# Design review of a minibinder against a bacterial phosphohistidine phosphatase

The target was a bacterial phosphohistidine phosphatase, or possibly one domain of it, with this sequence: MKSILLFRHGKSDWNANYKKDHDRPLSKRGVKAAKVMGLYLLNIQQIPDLIISSTALRAKTTAQIAKKFGQWNSELILDNNIYHCTIDQLLSILSQQDPKMNFICIVGHQPIFSHFLSEITDSNWVKLPTASMVRIDLPFKNWEELKFGKGVLSWIKKPKELMPFKTTI

The starting design was a 65-residue minibinder: MSKEEKEEFEKVAILAFLQNFPELESLKGDEDKLDAQLIEMVKIVKKMLRSGVTPEEILETMKDP

Backbone model:
């Protein structure tokens, strides 16, 4: 069994000093949400084996903060293709992953994550607020077998559901 | 709504979504990647409309991509 965690980046700061969209940073609220969501995975003992993040600053920072505050022992790698992907490209990225990785977290963007969720589970559109997480379970032994329409939605968690969630340690 | 009215509504919703999606600006100069994103965004808006998502919520989805 394989599983995916879709992790939308935290709320960004449109008013910060940046030149390109790729470099738009997290807001203070986005940083707080990333900490909370990182701790959540630790508390429920669902730490991913691998994190693949968009290179966009808001996504990379979300991944780094969540990994740090949740004490995730996951490898974190960056893939610029997630920044402007289609759902077919996202499927292709996942299909190439090491069979030893059973639970992969993708940190990225809307609206692609809701589109991917709807197609991988063959379901209607579901809204995913900033910093929300979606776990999808897949009935495959190897990532190369990955196909749309075969995923089962396990859970969705939004940062508002966890505030004022605090560090357990 | 008639078939023609639904199709015109879809066209308007798609155009409004695309005009407000900031990812298109970041793809200036890469025509193939821009075309792929435009096609993808059309698919997304159609899925949202068929899922019963309101035009207001479709535009809200464009916030903080």
């Amino acid at each position: 069994m394989k599983s995916i965690l879709l992790f939308r980046h935290g709320k960004s700061d449109w008013n910060a000093n940046y030149k390109k969209d790729h470099d738009r940073p997290l807001s203070k609220r986005g940083v707080k949400a990333a900490k909370v969501m990182g701790l959540y995975l630790l508390n429920i003992q669902q730490i991913p084996d691998l994190i693949i993040s968009s290179t966009a600053l808001r996504a990379k920072t979300t991944a780094q903060i969540a990994k740090k505050f949740g004490q995730w022992n996951s490898e974190l790698i960056l893939d610029n293709n997630i920044y402007h992907c289609t759902i077919d490209q996202l499927l292709s990225i996942l299909s190439q992953q090491d069979p030893k990785m059973n639970f992969i977290c993708i940190v990225g963007h809307q609206p692609i994550f809701s589109h991917f969720l709807s197609e991988i589970t063959d379901s209607n559109w579901v809204k995913l607020p900033t910093a929300s997480m979606v776990r999808i379970d897949l009935p495959f032994k190897n990532w190369e077998e990955l196909k749309f329409g075969k995923g089962v939605l396990s859970w969705i968690k939004k940062p508002k559901e966890l505030m004022p969630f605090k560090t357990t340690i | 709504m008639s078939k023609e009215e639904k199709e015109e509504f879809e066209k308007v919703a798609i155009l409004a979504f695309l005009q407000n999606f900031p990812e298109l600006e970041s793809l200036k100069g890469d025509e193939d990647k821009l075309d792929a994103q435009l096609i993808e965004m059309v698919k997304i808006v159609k899925k949202m409309l068929r899922s019963g998502v309101t035009p207001e919520e479709i535009l809200e989805t464009m916030k903080d991509p």

All structures and binding outcomes described here were computed, and none was tested experimentally.

The binder's second helix lay along the target, with I44 against target P111, H115 and W125. Binder M48, S51 and V53 also gathered around W125, while K47 formed a salt bridge with target E119. The loop after the first helix met target H84, and the binder's last residues, D64 and P65, reached a basic pocket lined by target R8, H9, R24 and R58. Each trial was made from the best design so far and compared with it.

## The second helix and its neighbours

Trial 1 combined F21R, at a loop residue that rested on target P111, with M48Q, at a second-helix residue that lay against target W125. The pair came out behind in the prediction. Binder Q48 still reached W125, but R21 found no lasting partner, and I44 lost touch with the tryptophan. Replacing nonpolar cover with polar groups may have been costly, though neither substitution was tried alone.

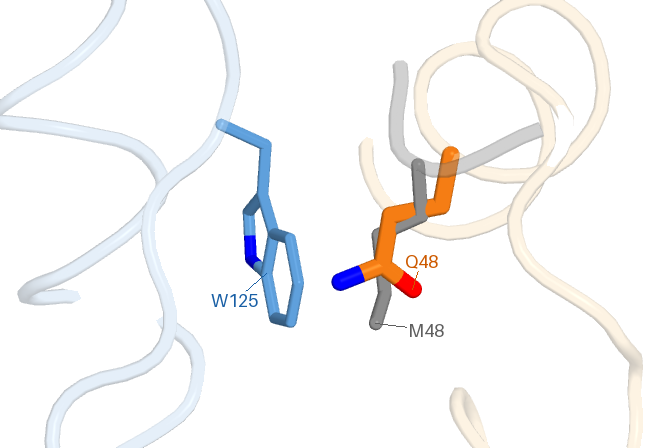
M48Q beside target W125, with the old side chain gray, the new one orange and target residues blue. Here and below, any dashes link polar atoms that lie close in one sampled model; the text goes by what most predictions agree on, which may be fewer bonds.

Trial 2 made E40N in the second helix, where the glutamate touched target T86 and I112 and hydrogen-bonded to H115 and the backbone of I87. The substitution was predicted to be tolerated, with no clear gain, and was not kept. Of those contacts, the asparagine retained only T86. The glutamate's hydrogen bonds were apparently dispensable, or were offset by new contacts between the binder's loop and target D21.

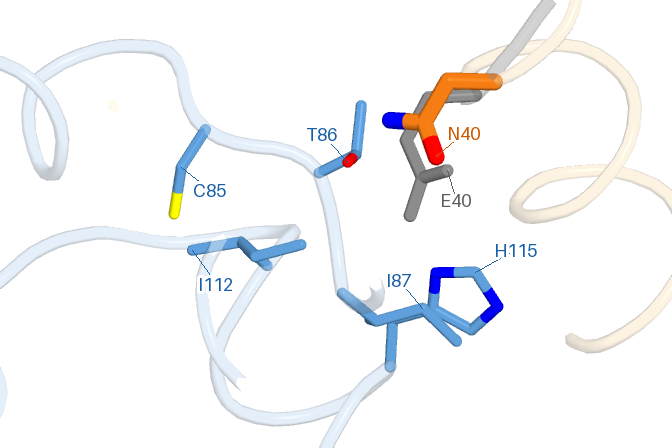
E40N with target C85, T86, I87, I112 and H115.

Trial 3 introduced I44L in the middle of that helix, where the isoleucine sat against target P111, H115 and W125. The result was a far poorer predicted binder. Leucine touched the same residues, but binder S51 lost its packing and hydrogen bond with W125, and binder K47 traded the backbone of target S123 for S118. Moving the side chain's branch point probably changed how the end of the helix was seated.

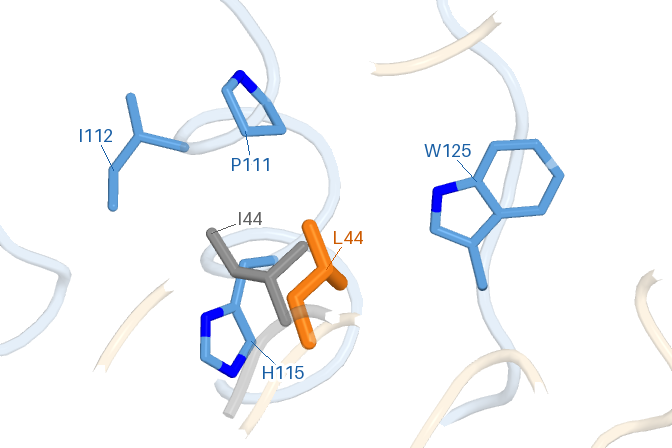
I44L among target P111, I112, H115 and W125.

## The first helix and the loop beside target H84

In trial 4, F17L changed a first-helix residue that only grazed target P111. The prediction was essentially level, so the starting design stayed. Leucine made no consistent contact, and binder M62 moved onto P111 as F21 left it. The ring at position 17 seemed to contribute little directly.

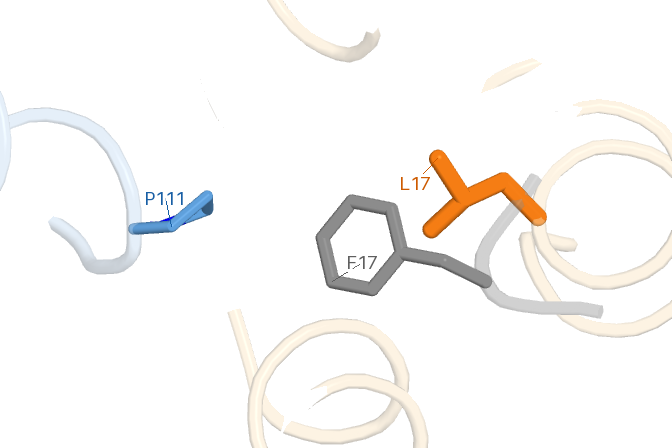
F17L near target P111.

Trial 5 shortened a loop side chain with E23D. The glutamate had leaned on target H84 and hydrogen-bonded to it. This design came out ahead in the prediction and became the best design so far. Binder D23 now lay against target D21, F21 shifted from target P111 to H84, M62 covered P111, and the K63 backbone bonded to target W14. Bringing two acids together does not explain a gain, so the benefit more plausibly came from the wider rearrangement.

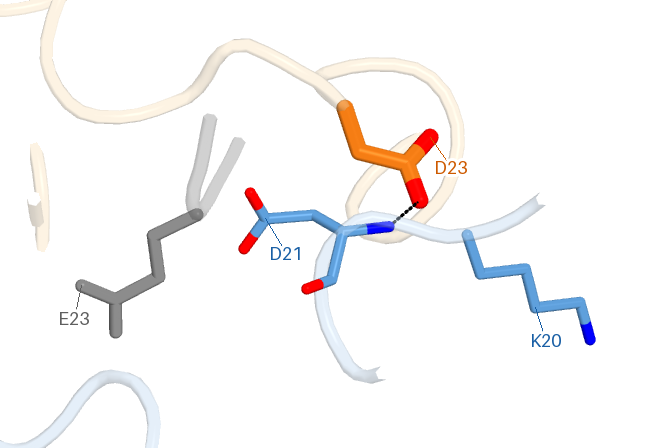
E23D with target K20 and D21, the earlier binder laid onto the new pose.

## The target W125 patch and the binder's tail

Trial 6, built on the E23D design, paired M48R with D64S. The methionine lay on target W125, while the tail aspartate formed a salt bridge with target R24, hydrogen-bonded to S12, touched T130 and used its backbone to bond to R8 and H9. The pair was predicted to be severely damaging. The binder could not be placed reliably, leaving no new contacts to interpret. Removing an acid from a basic pocket and putting a charge on a nonpolar patch were both plausible causes.

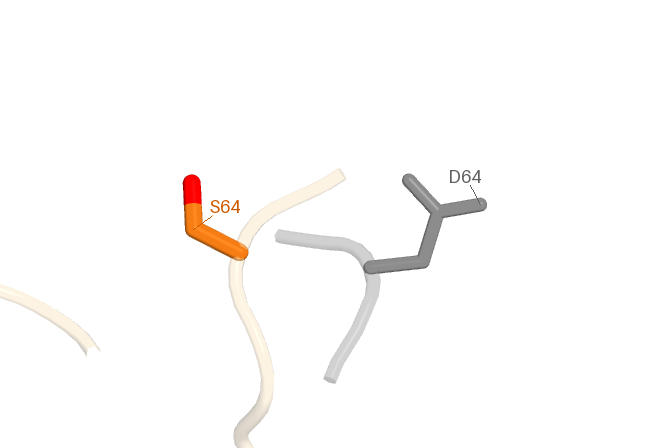
D64S, with the earlier binder laid onto the new pose.

Trial 7 brought together P22R and K47Y. The loop proline touched target W14 and D21, and the second-helix lysine paired with target E119, bonded to the S123 backbone and rested on N124. A much weaker binder was expected from this combination. Binder R22 kept W14, and Y47 kept the S123 bond while settling against target S118 and W125. The salt bridge disappeared, as did the bond from binder S51 to W125, and binder D23 sat close to the like charge of target D21. Any of these could have contributed.

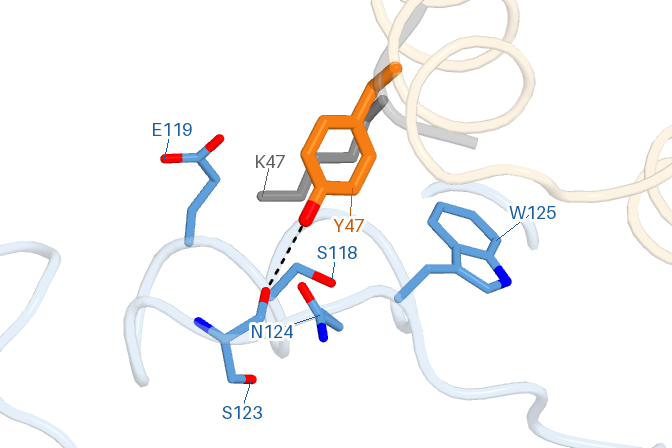
K47Y with target S118, E119, S123, N124 and W125.

Trial 8 placed S51W at the end of the second helix, where the serine fitted against target N124 and W125 and hydrogen-bonded to the W125 backbone. It came out far behind in the prediction. The new ring spread across target S123, N124 and W125, but the serine's bond was gone, along with that from binder K47 to S123. The site appeared to favor a small hydroxyl-bearing residue that could approach the target's backbone closely.

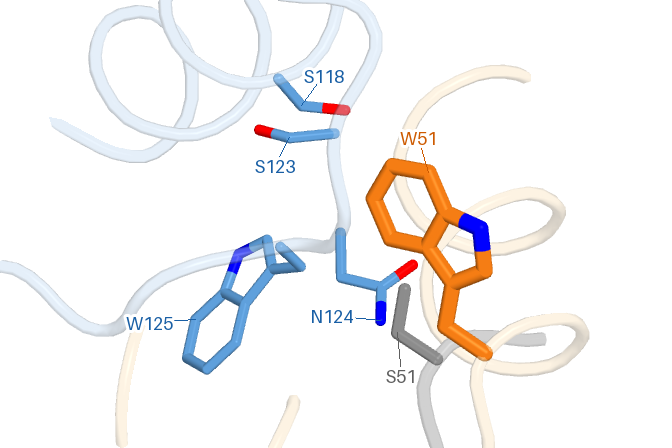
S51W with target S118, S123, N124 and W125.

Trial 9 made V53N in the following loop, where the valine also touched target W125. Predicted binding hardly changed, and the valine was retained. Asparagine only brushed the tryptophan, which suggested that this peripheral contact mattered less than those from the helix.

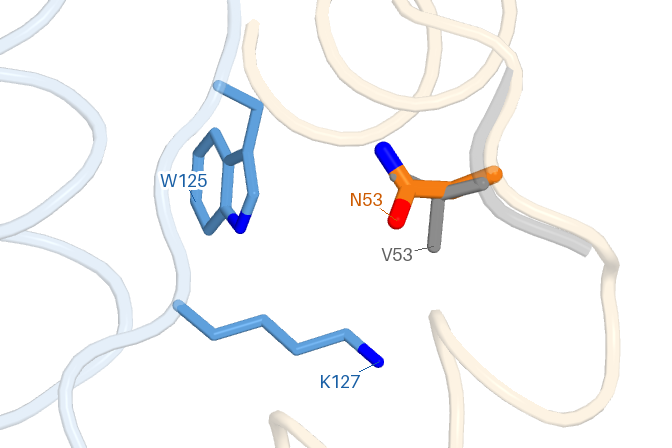
V53N near target W125 and K127.

## The surface from target H84 to I87 and nearby contacts

Trial 10 combined D23N, at the loop residue lying against target D21, with E40L, at the glutamate that touched target T86 and I112 and bonded to I87 and H115. The design was a poorer predicted binder. Binder N23 gained hydrogen bonds to target Y83 and H84, while L40 kept the packing without the polar contacts. Since E40N had lost the same bonds harmlessly, their absence was not a sufficient explanation. A nonpolar group facing polar partners, or the altered loop, may have been responsible.

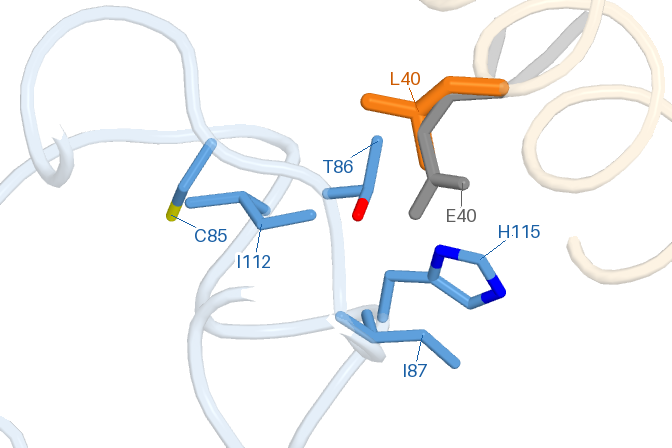
E40L with target C85, T86, I87, I112 and H115.

Trial 11 replaced the same glutamate through E40W and added K63R in the third helix, where the lysine's backbone bonded to target W14. Together they were predicted to be damaging. Binder W40 lay across target T86, P111 and I112 without hydrogen bonds, R63 scarcely reached W14, and Q37 lost its bond to target H84. This fitted a preference for a polar residue at position 40, though K63R could also have mattered.

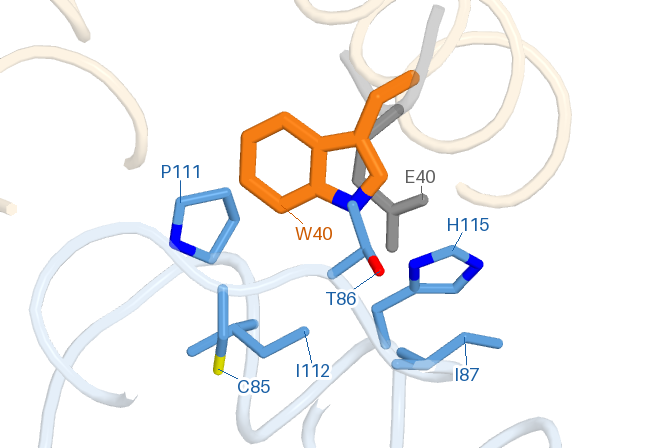
E40W with target C85, T86, I87, P111, I112 and H115.

Trial 12 paired Q37R with P65T. The second-helix glutamine rested on target H84 and bonded to its backbone, while the terminal proline touched target W14 and made backbone bonds to H9, R24 and R58. The variant was expected to be a weaker binder. Binder R37 made only glancing contacts, and T65 gave up W14 and R24 while gaining a bond to target H109. Looser packing at either site was a likely cause.

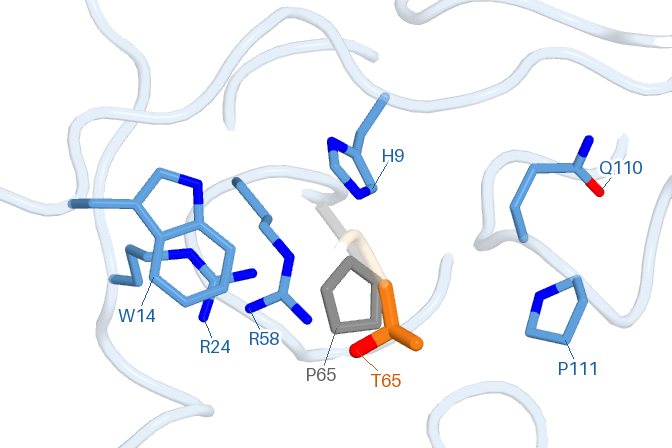
P65T with target H9, W14, R24, R58, Q110 and P111.

Trial 13 made Q37F alone, again changing the glutamine that sat on target H84. It came out behind in the prediction. Phenylalanine stayed against the histidine but could not bond to its backbone, and binder M62 and P65 lost their packing on target P111 and W14, respectively. The rigid ring may have shifted the binder without making up for the lost bond.

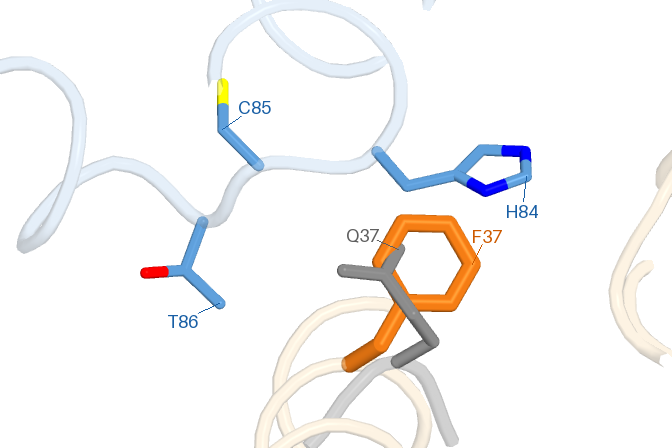
Q37F beside target H84, C85 and T86.

Trial 14 combined F21Y in the loop with Q37L. Both old residues touched target H84, and the glutamine also bonded to its backbone. The pair was predicted to be advantageous and joined E23D in the best design so far. Binder Y21 stayed on H84, L37 covered both H84 and C85, L27 returned to the histidine, and K33 took over the backbone bond. Binder N20 also reached target P111. Leucine may have fitted where arginine and phenylalanine had not, but its contribution could not be separated from the tyrosine's.

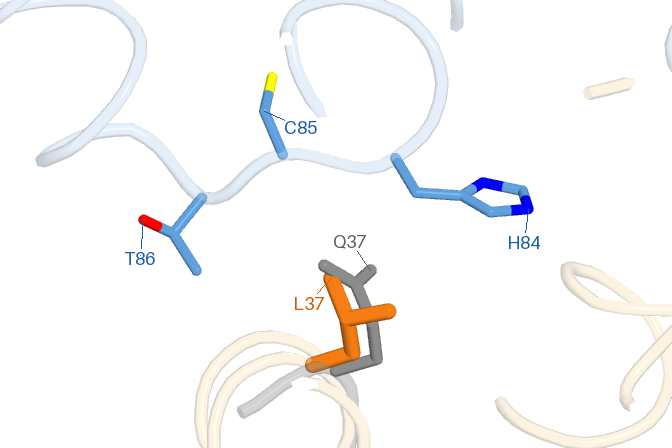
Q37L beside target H84, C85 and T86.

Trial 15 introduced A36M in the second helix, where the alanine only just reached target T86. It was an equally good predicted binder, more or less, and was not carried forward. Methionine settled onto T86 while binder N20 left target P111, so one modest contact may simply have replaced another.

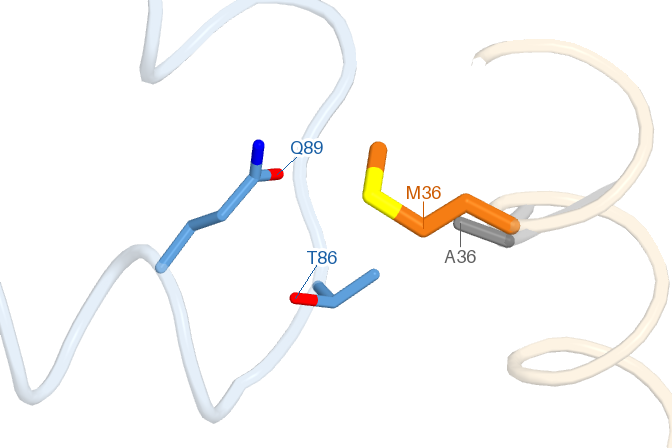
A36M near target T86 and Q89.

Trial 16 made N20K, at the first-helix residue resting on target P111, and L27V, at a loop residue resting on target H84. This design came out behind in the prediction. The lysine kept P111 and added a bond to the backbone of target Q110, but the shorter valine lost H84. Farther away, binder S51 parted from target N124 and W125. Those losses probably outweighed the new bond, although the two substitutions were not tested separately.

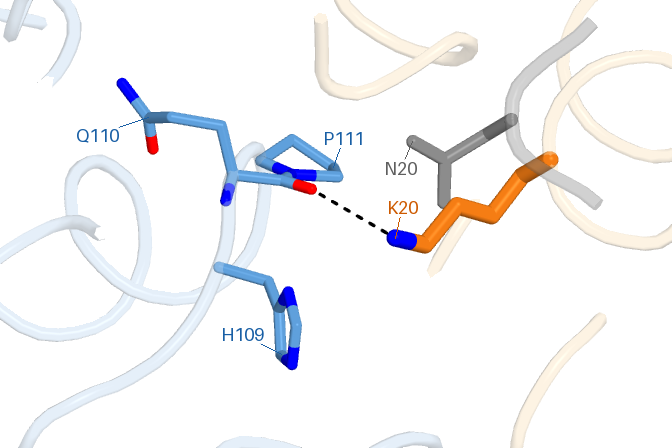
N20K with target H109, Q110 and P111.

## The interface as a whole

The best design overall came from trial 14 and carried F21Y, E23D and Q37L. It was a far better predicted binder than the starting design, and its interface was modelled with confidence.

Its sequence was: MSKEEKEEFEKVAILAFLQNYPDLESLKGDEDKLDALLIEMVKIVKKMLRSGVTPEEILETMKDP

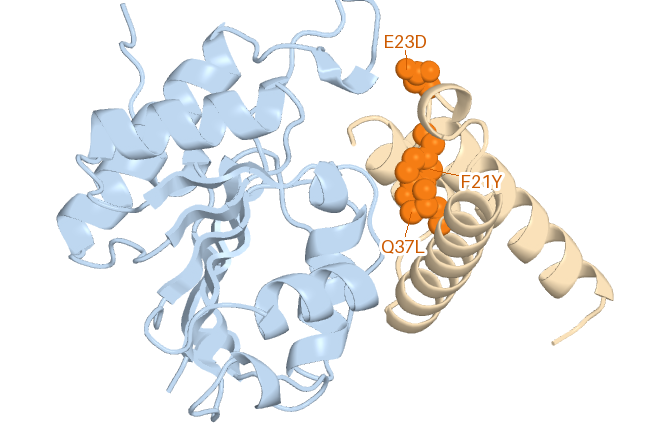
The whole final complex, with the target pale blue, the binder pale orange and the side chains changed by F21Y, E23D and Q37L as orange spheres.

The predictions favored a second helix seated closely against target P111, H115 and W125, with isoleucine at binder position 44 and a small, hydrogen-bonding serine at 51. Leucine at 44 and tryptophan at 51 were the clearest things to avoid, and every design that lost the bond from S51 to the W125 backbone fell behind. Paired substitutions gave less direct support for keeping binder K47 opposite target E119, nonpolar M48 on W125, and acidic D64 and terminal P65 at the basic pocket.

Around target H84, the predictions favored enclosure by binder Y21, L27 and L37, with K33 bonding to the histidine's backbone and the shorter acid at loop position 23. Phenylalanine at 37 was disfavored, as were designs carrying arginine there or large nonpolar residues at 40, where glutamate and asparagine both served. Binder positions 17, 36 and 53 each accepted the one substitution tried and appeared to offer the most room for variation.